# Side-chain changes in a helical minibinder against an immunity protein 35 domain

The starting design is a 74-residue minibinder that rests two of its helices against an immunity protein 35 domain-containing protein from *Carbonactinospora thermoautotrophica*.

Target sequence: MEIGVNHRPEPVSASVAEEATRNPFLPATEEEYLAELRDISVSCAPRRFTLCEIDRELQDGWVFGWGLAFEDNAVLFRPGDHHVTGVFQSAESALRLFSSSRNLHLVWIDPEPAPEAVTA

Starting binder sequence: SYYLEENYQQMVSFVEENVLSEEDKQSLLADAKEKYQDLTDMEKHTGNEELVRGIMEDVKADLRKKVADIVAHQ

Backbone model:
């Protein structure tokens, strides 16, 4: 028995589409459902960052590791690892810990989220 | 963990024994405490003992260098 999710979306049957249209608590279409999933994904998305190492004698720099910062933790992945290098309380925590032996800079790829916007 | 706590206490003792300036002492102790907390949180989330120990050794080496620089000028 297959245990996976069907990767090919199937068209919504006419009877299912009609029921969804009548019920305001259900998504009306597959397109609406997918849009809601995208909205949730965007609203909960972590911020991307890097830790960049600099060698002042060489006047050169490179990416030490790539990270994702969530609200309560951050993950770091170094090139060449087969798995996550580590989980930290924050991107800043990872920076502090690895900076003991390296000249590292935290670089945010994604901007700081704006405060909840008030729309007129 | 017991390992992280023991090494943290070693760092505290080292600073207290060698650094005369109260301002420098408190700055170094605050930094050590913050890194101890960071490592404790990382250990809980990751479970990679080799990484934890490697980072702690780096933290201790950096502290020794900072203290040596201070002592040379005090």
């Amino acid at each position: 028995m297959e245990i996976g999710v069907n990767h090919r979306p199937e068209p919504v049957s006419a009877s299912v589409a009609e029921e969804a249209t009548r019920n305001p608590f259900l998504p009306a279409t597959e397109e609406e459902y997918l849009a809601e999933l995208r909205d949730i994904s965007v609203s909960c998305a972590p911020r991307r960052f890097t830790l960049c190492e600099i060698d002042r004698e060489l006047q050169d720099g490179w990416v030490f590791g790539w990270g994702l910062a969530f609200e309560d933790n951050a993950v770091l992945f170094r090139p060449g690892d087969h798995h996550v290098t580590g989980v930290f309380q924050s991107a800043e925590s990872a920076l502090r810990l690895f900076s003991s032996s390296r000249n590292l800079h935290l670089v945010w790829i994604d901007p700081e989220p704006a405060p909840e916007a008030v729309t007129a | 963990s017991y390992y992280l706590e023991e090494n943290y206490q070693q760092m505290v003792s080292f600073v207290e024994e060698n650094v005369l300036s109260e301002e420098d002492k408190q700055s170094l102790l605050a930094d050590a405490k913050e890194k101890y907390q960071d490592l404790t949180d990382m250990e809980k989330h990751t479970g990679n003992e080799e990484l934890v120990r490697g980072i702690m050794e780096d933290v201790k080496a950096d502290l020794r260098k900072k203290v040596a620089d201070i002592v040379a000028h005090q």

The site on the target combines a strand, Thr85 to Phe88, with a helical stretch, Ser93 to Ser101. The binder's second helix spans both, with Glu34 and Asp38 beside target Arg96, Met42 on target Phe88 and His45 on target Val87. Binder Thr46, in the following loop, hydrogen-bonds to the strand's backbone. From the third helix, Leu51 and Ile55 cover target Phe98, while Asp58 and Asp62 meet target Ser101 and Ser100.

All structures here are predicted, and designs are ranked by a computational score, not by experiment. Each variant is made from, and compared with, the best design so far. Close-ups show old binder side chains in gray, new ones in orange and target residues in blue.

## M42Q

Met42, in the binder's second helix, packs on target Phe88. With glutamine there, no confident pose was predicted, and the variant ranked worse. Glutamine is similar in length, but its polar amide is probably a poor partner for this hydrophobic patch.

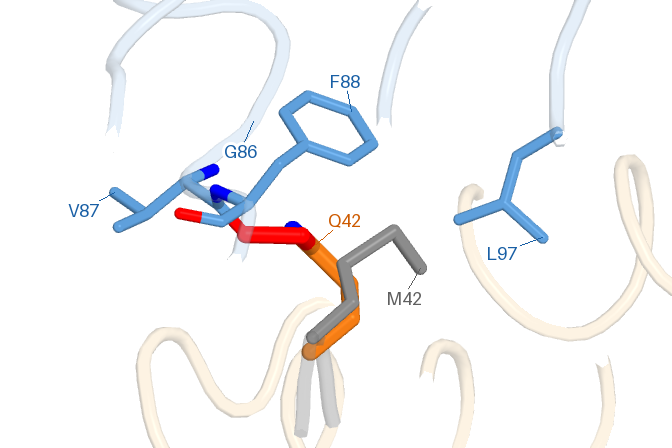
M42Q with target Gly86, Val87, Phe88 and Leu97. Each close-up shows one of several predicted models, with close polar atoms joined by dashes; the description keeps to bonds found in a majority of the models.

## D38F

Binder Asp38 forms a salt bridge with target Arg96, hydrogen-bonds to Ser93 and packs on Ser93 and Leu97. Phenylalanine gave no confident pose and ranked worse. Its ring can supply neither polar interaction and may be too bulky.

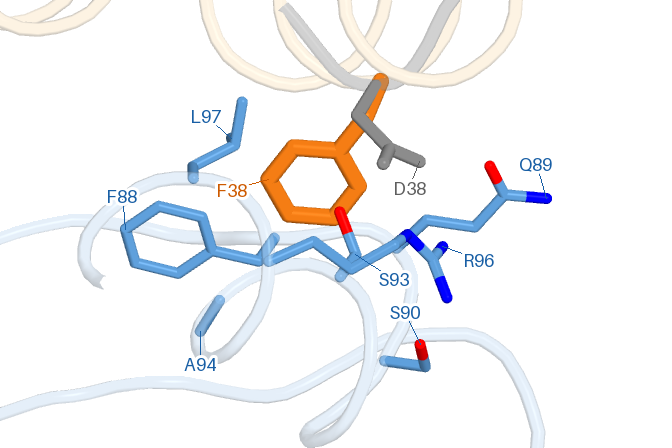
D38F laid onto the earlier pose, with nearby target residues.

## E34Q

One helical turn earlier, binder Glu34 packs on target Arg96 and makes a second salt bridge to it. Glutamine kept the packing without the salt bridge. The variant ranked far better and became the new best. The contacts do not explain the rise, though a second negative charge may be superfluous where Asp38 already pairs with the arginine.

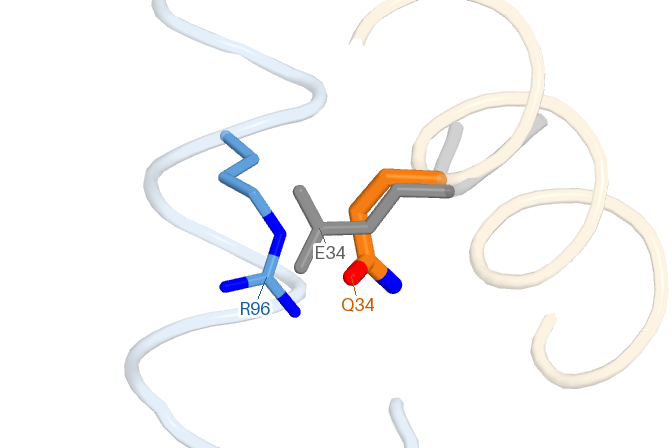
E34Q beside target Arg96.

## S13D and M42L

Binder Ser13, in the first helix, has no steady target contact, while Met42 touches target Phe88. Asp13 also stayed off the interface, but Leu42 packed on both Phe88 and Leu97. The pair ranked better and was kept. A branched hydrophobic side chain bridging the target's strand and helix is a plausible reason, although neither edit was tested alone.

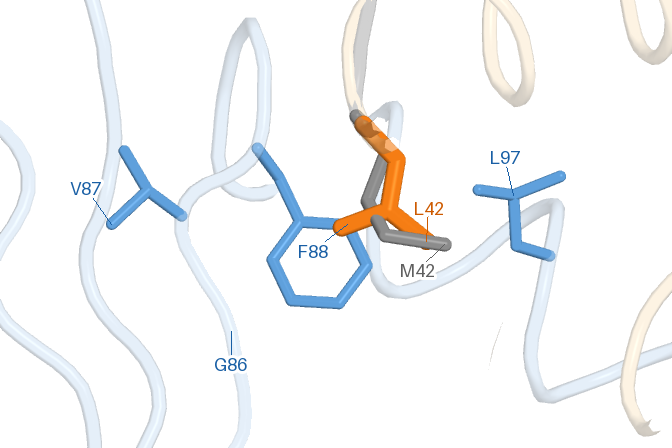
M42L with target Gly86, Val87, Phe88 and Leu97.

## D38S and L42W

Binder Asp38 engages target Ser93, Arg96 and Leu97, and Leu42 lies on Phe88 and Leu97. Serine and tryptophan together gave no confident pose and ranked far worse. Serine gives up the charge and tryptophan may overfill the space, so either could be responsible.

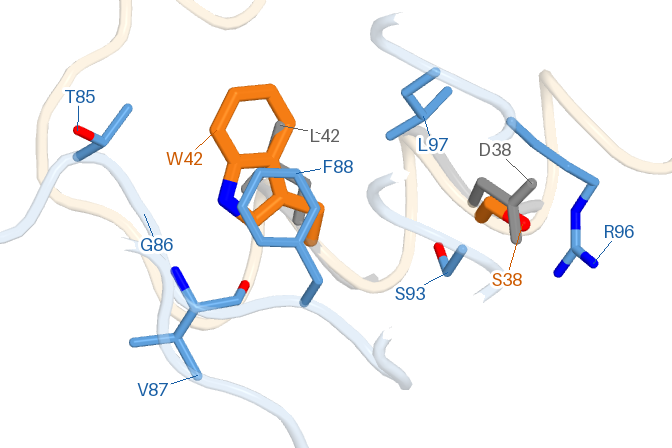
D38S and L42W laid onto the earlier pose, with nearby target residues.

## D41N and D58A

Binder Asp41 packs on target Gln89, and Asp58 packs on and hydrogen-bonds to target Ser101. Asn41 only grazed Phe88 and Gln89, and Ala58 only grazed Ser100 and Ser101. The variant ranked far worse. Alanine cannot make the side-chain hydrogen bond, but the looser contact at 41 may also have contributed.

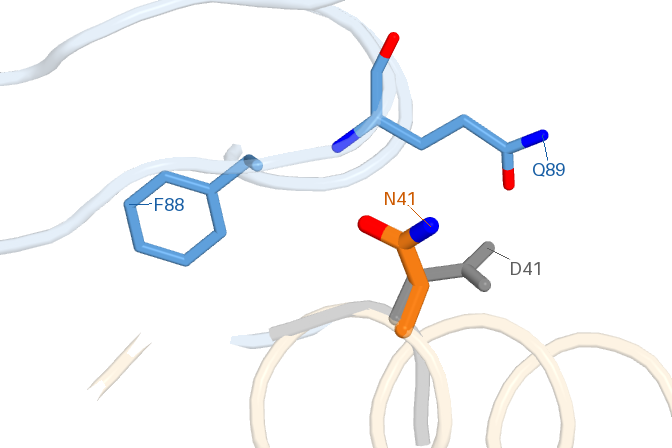
D41N with target Phe88 and Gln89.

## V59I

Val59, in the binder's third helix, barely touches target Ser100. Isoleucine also brushed Leu97, and binder Asp41 gained a hydrogen bond to the backbone of target Gln89. The variant ranked worse, a result these contacts do not explain.

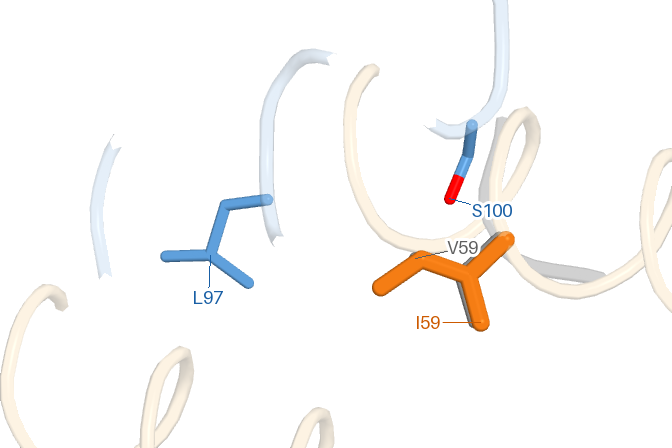
V59I with target Leu97 and Ser100.

## L39M and L42F

Binder Leu39 and Leu42 both pack on target Leu97, with Leu42 also on Phe88. The replacements kept these contacts, Phe42 added target Gly86, and binder Asp41 bonded to the Gln89 backbone, but binder Leu51 lost target Phe98. The pair ranked worse. One or both substitutions may have disturbed the seating of the third helix.

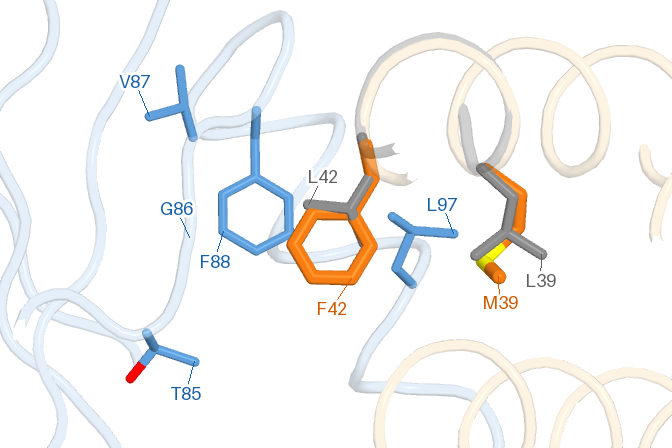
L39M and L42F with nearby target residues.

## L51M

Leu51, in the binder's third helix, now packs on target Thr85 and Phe98. Methionine retained only Thr85, and the variant ranked far worse. Leucine's forked end probably covers both surfaces in a way the unbranched chain does not, so hydrophobicity alone seems insufficient.

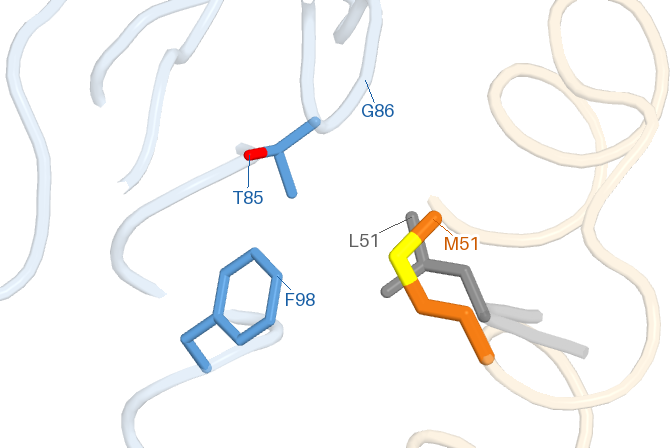
L51M with target Thr85, Gly86 and Phe98.

## H45V

His45, at the end of the binder's second helix, packs on target Val87. Valine gave no confident pose and ranked far worse. It may be too short to replace the flat ring, and its branching close to the backbone is less suited to a helix.

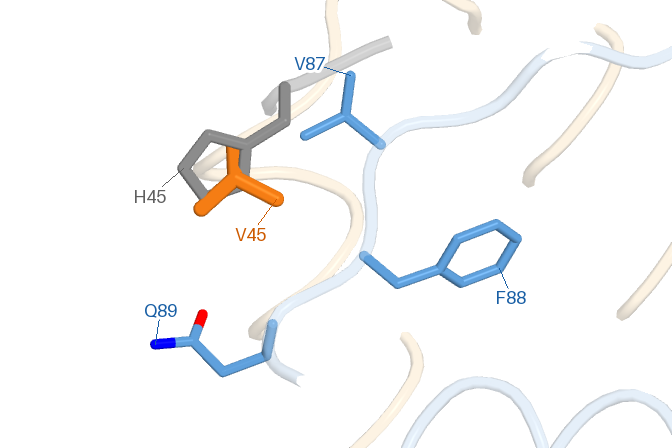
H45V with target Val87, Phe88 and Gln89.

## V59A

Binder Val59 makes only a glancing contact with target Ser100, and alanine did the same. The variant ranked far worse. The interface offers no explanation, though so small a side chain might leave the binder's own helices less well packed.

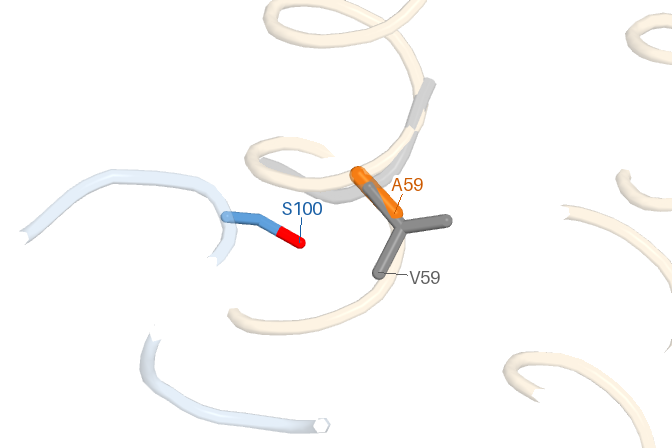
V59A beside target Ser100.

## K35R and D58L

Lys35, in the binder's second helix, skims target Arg96, Leu97 and Ser100, while Asp58 hydrogen-bonds to Ser101. Arginine and leucine together gave no confident pose and ranked far worse. Leucine cannot bond to the serine hydroxyl, and a bulkier cation may sit poorly near target Arg96. The two effects cannot be separated.

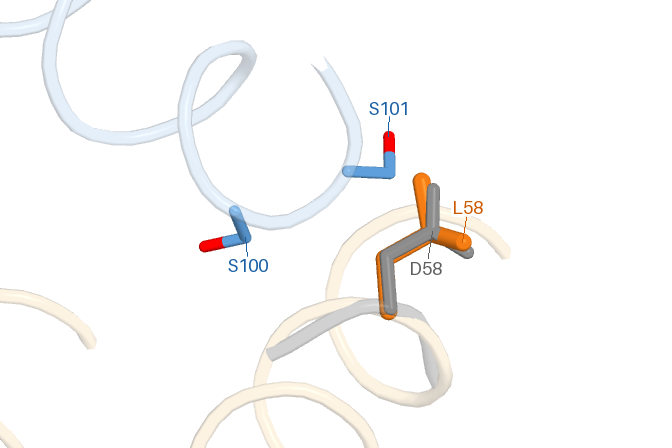
D58L laid onto the earlier pose, with target Ser100 and Ser101.

## D41Y

Asp41, in the binder's second helix, packs only on target Gln89. Tyrosine extended over target Asn73, Val87, Phe88 and Gln89, and neighboring binder Leu42 picked up target Gly86. The variant ranked better and became the new best. The broad ring probably covers strand and loop surface that aspartate could not reach, and its hydroxyl suits a partly polar edge.

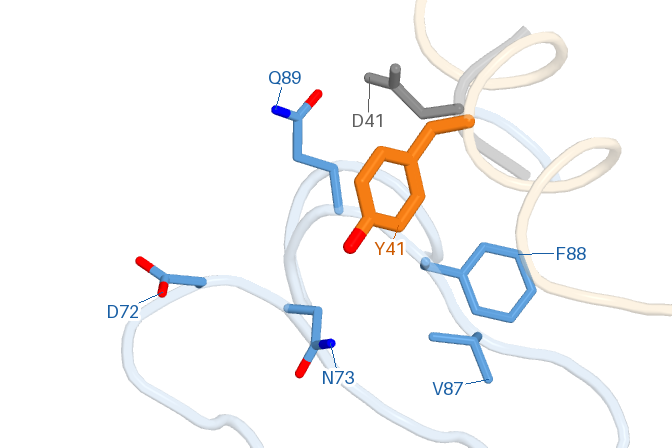
D41Y with target Asp72, Asn73, Val87, Phe88 and Gln89.

## D38H

Binder Asp38 holds a salt bridge to target Arg96 and a hydrogen bond to Ser93. Histidine kept the packing on Ser93 and Leu97 but hydrogen-bonded to Gln89 and Arg96 instead, and binder Tyr41 lost target Asn73. The variant ranked far worse. Together with the phenylalanine and serine variants, this suggests that the site favors a compact negative charge over other hydrogen-bonding groups.

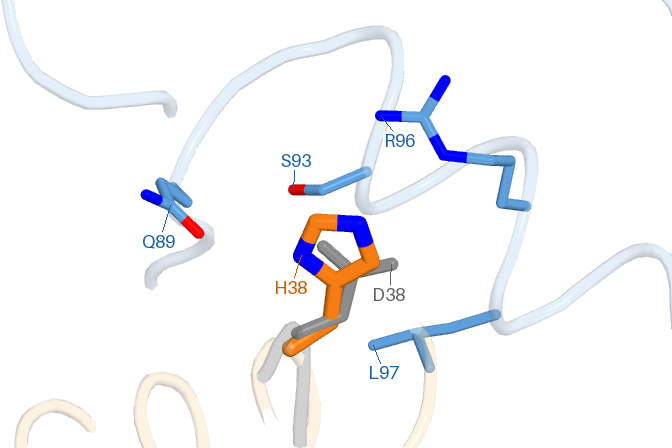
D38H with target Gln89, Ser93, Arg96 and Leu97.

## T46I and D58N

The binder's loop residue Thr46 packs on target Gly86 and hydrogen-bonds to the Val87 backbone, while Asp58 bonds to Ser101. Asn58 preserved that bond, but Ile46 barely touched target Val84, Thr85 and Gly86, and binder Leu51 lost Thr85. The pair ranked worse. Removing the threonine hydroxyl probably loosened the loop from the strand, although the lost charge at 58 could also matter.

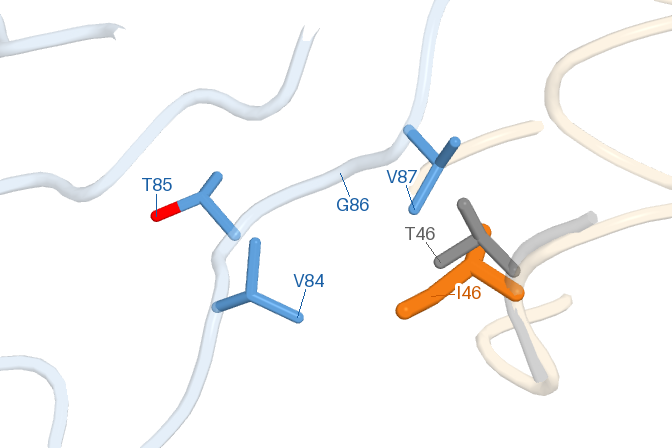
T46I with target Val84 through Val87.

## V59L

Binder Val59 lies at the fringe of target Ser100. Leucine grazed both Ser100 and Leu97, while binder Lys35 lost the packing it had by now on Leu97. The variant ranked about the same and was not kept. The contacts do not reveal why leucine is tolerated here when isoleucine ranked worse.

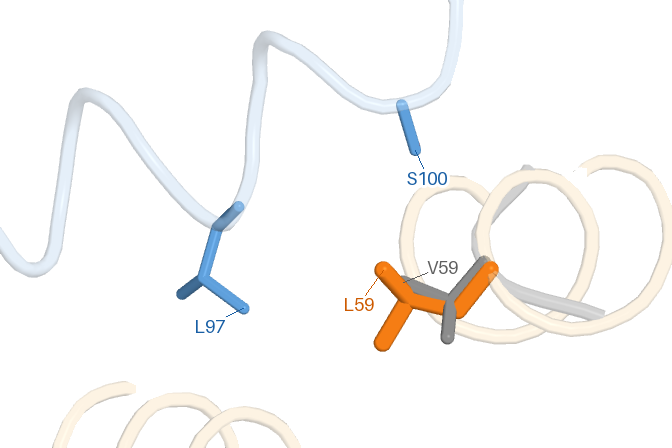
V59L with target Leu97 and Ser100.

## S27E

Ser27, early in the binder's second helix, has no steady target contact, and glutamate made none either. The variant ranked about the same and was not kept. The added charge is probably too far from the target to matter.

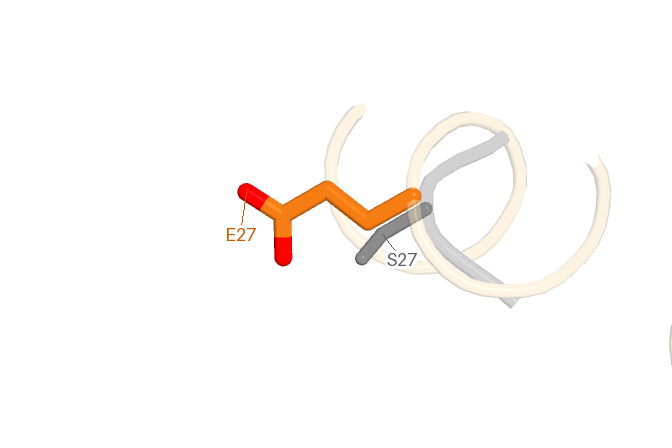
S27E, with no target residue close enough to be drawn.

## Y41T and D58K

Binder Tyr41 spans four target residues, and Asp58 hydrogen-bonds to target Ser101. Thr41 packed only on Gln89, forming a hydrogen bond there, while Lys58 packed on Ser101 without bonding to it. The pair ranked worse. The lost aromatic coverage, the changed chemistry at 58, or both could account for this.

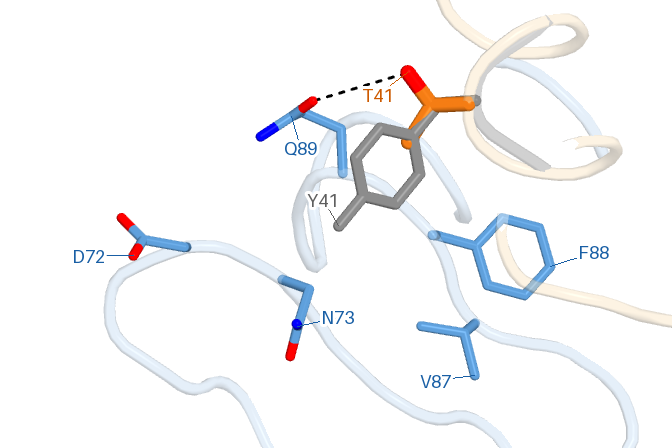
Y41T with target Asp72, Asn73, Val87, Phe88 and Gln89.

## I55L and V59Q

In the binder's third helix, Ile55 packs on target Leu97 and Phe98, and Val59 barely meets Ser100. Leu55 and Gln59 reproduced those contacts. The pair ranked about the same and was not kept. Leucine probably offers equivalent hydrophobic bulk, and position 59 appears able to accept a polar side chain.

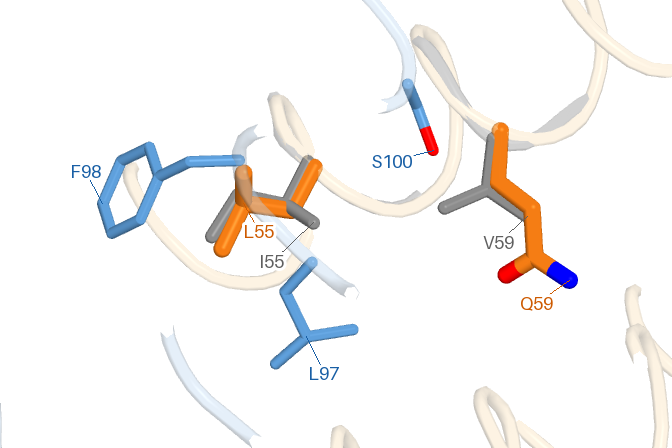
I55L and V59Q with target Leu97, Phe98 and Ser100.

## What this target wants from a binder

The best design overall carries S13D, E34Q, D41Y and M42L. It ranked far better than the start, and its predicted interface is confident.

Final binder sequence: SYYLEENYQQMVDFVEENVLSEEDKQSLLADAKQKYQDLTYLEKHTGNEELVRGIMEDVKADLRKKVADIVAHQ

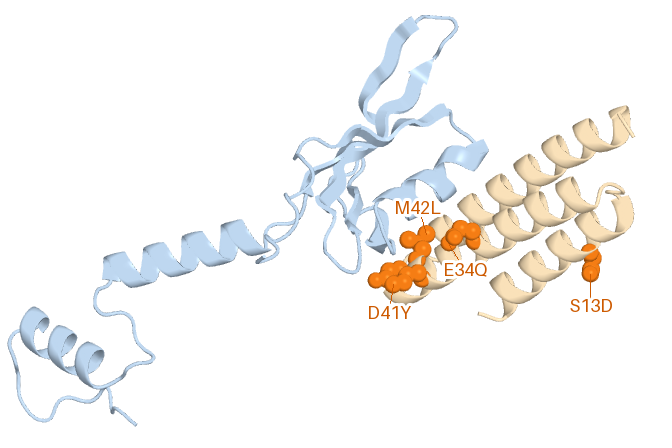
The final complex, with the target pale blue, the binder pale orange and the side chains that differ from the start as orange spheres.

The predictions favor a hydrophobic center of medium-sized aliphatic side chains. Binder Leu39 meets target Leu97, Leu42 meets Gly86 and Phe88, Leu51 meets Thr85 and Phe98, and isoleucine or leucine at 55 covers Leu97 and Phe98. Glutamine at 42 and methionine at 51 ranked lower, as did paired edits that placed an aromatic ring at 42. Rings are favored at the edge instead, where binder Tyr41 spreads from target Asn73 to Gln89 and His45 rests on Val87.

Around this center, the predictions favor specific polar partners. Target Arg96 is best served by aspartate at binder position 38 and neutral glutamine at 34. Binder Thr46 supplies a hydrogen bond to the target's strand and Asp58 one to Ser101. Every variant that replaced either ranked lower, though always alongside another edit. Binder Lys35 and Asp62 complete the rim on target Leu97 and Ser100.

The changes to avoid are those that remove the charge at 38, uncover target Phe98 or trade a ring at 41 or 45 for a short side chain. Alanine and isoleucine at 59 are also disfavored, a reminder that a position that barely touches the target can still affect the ranking.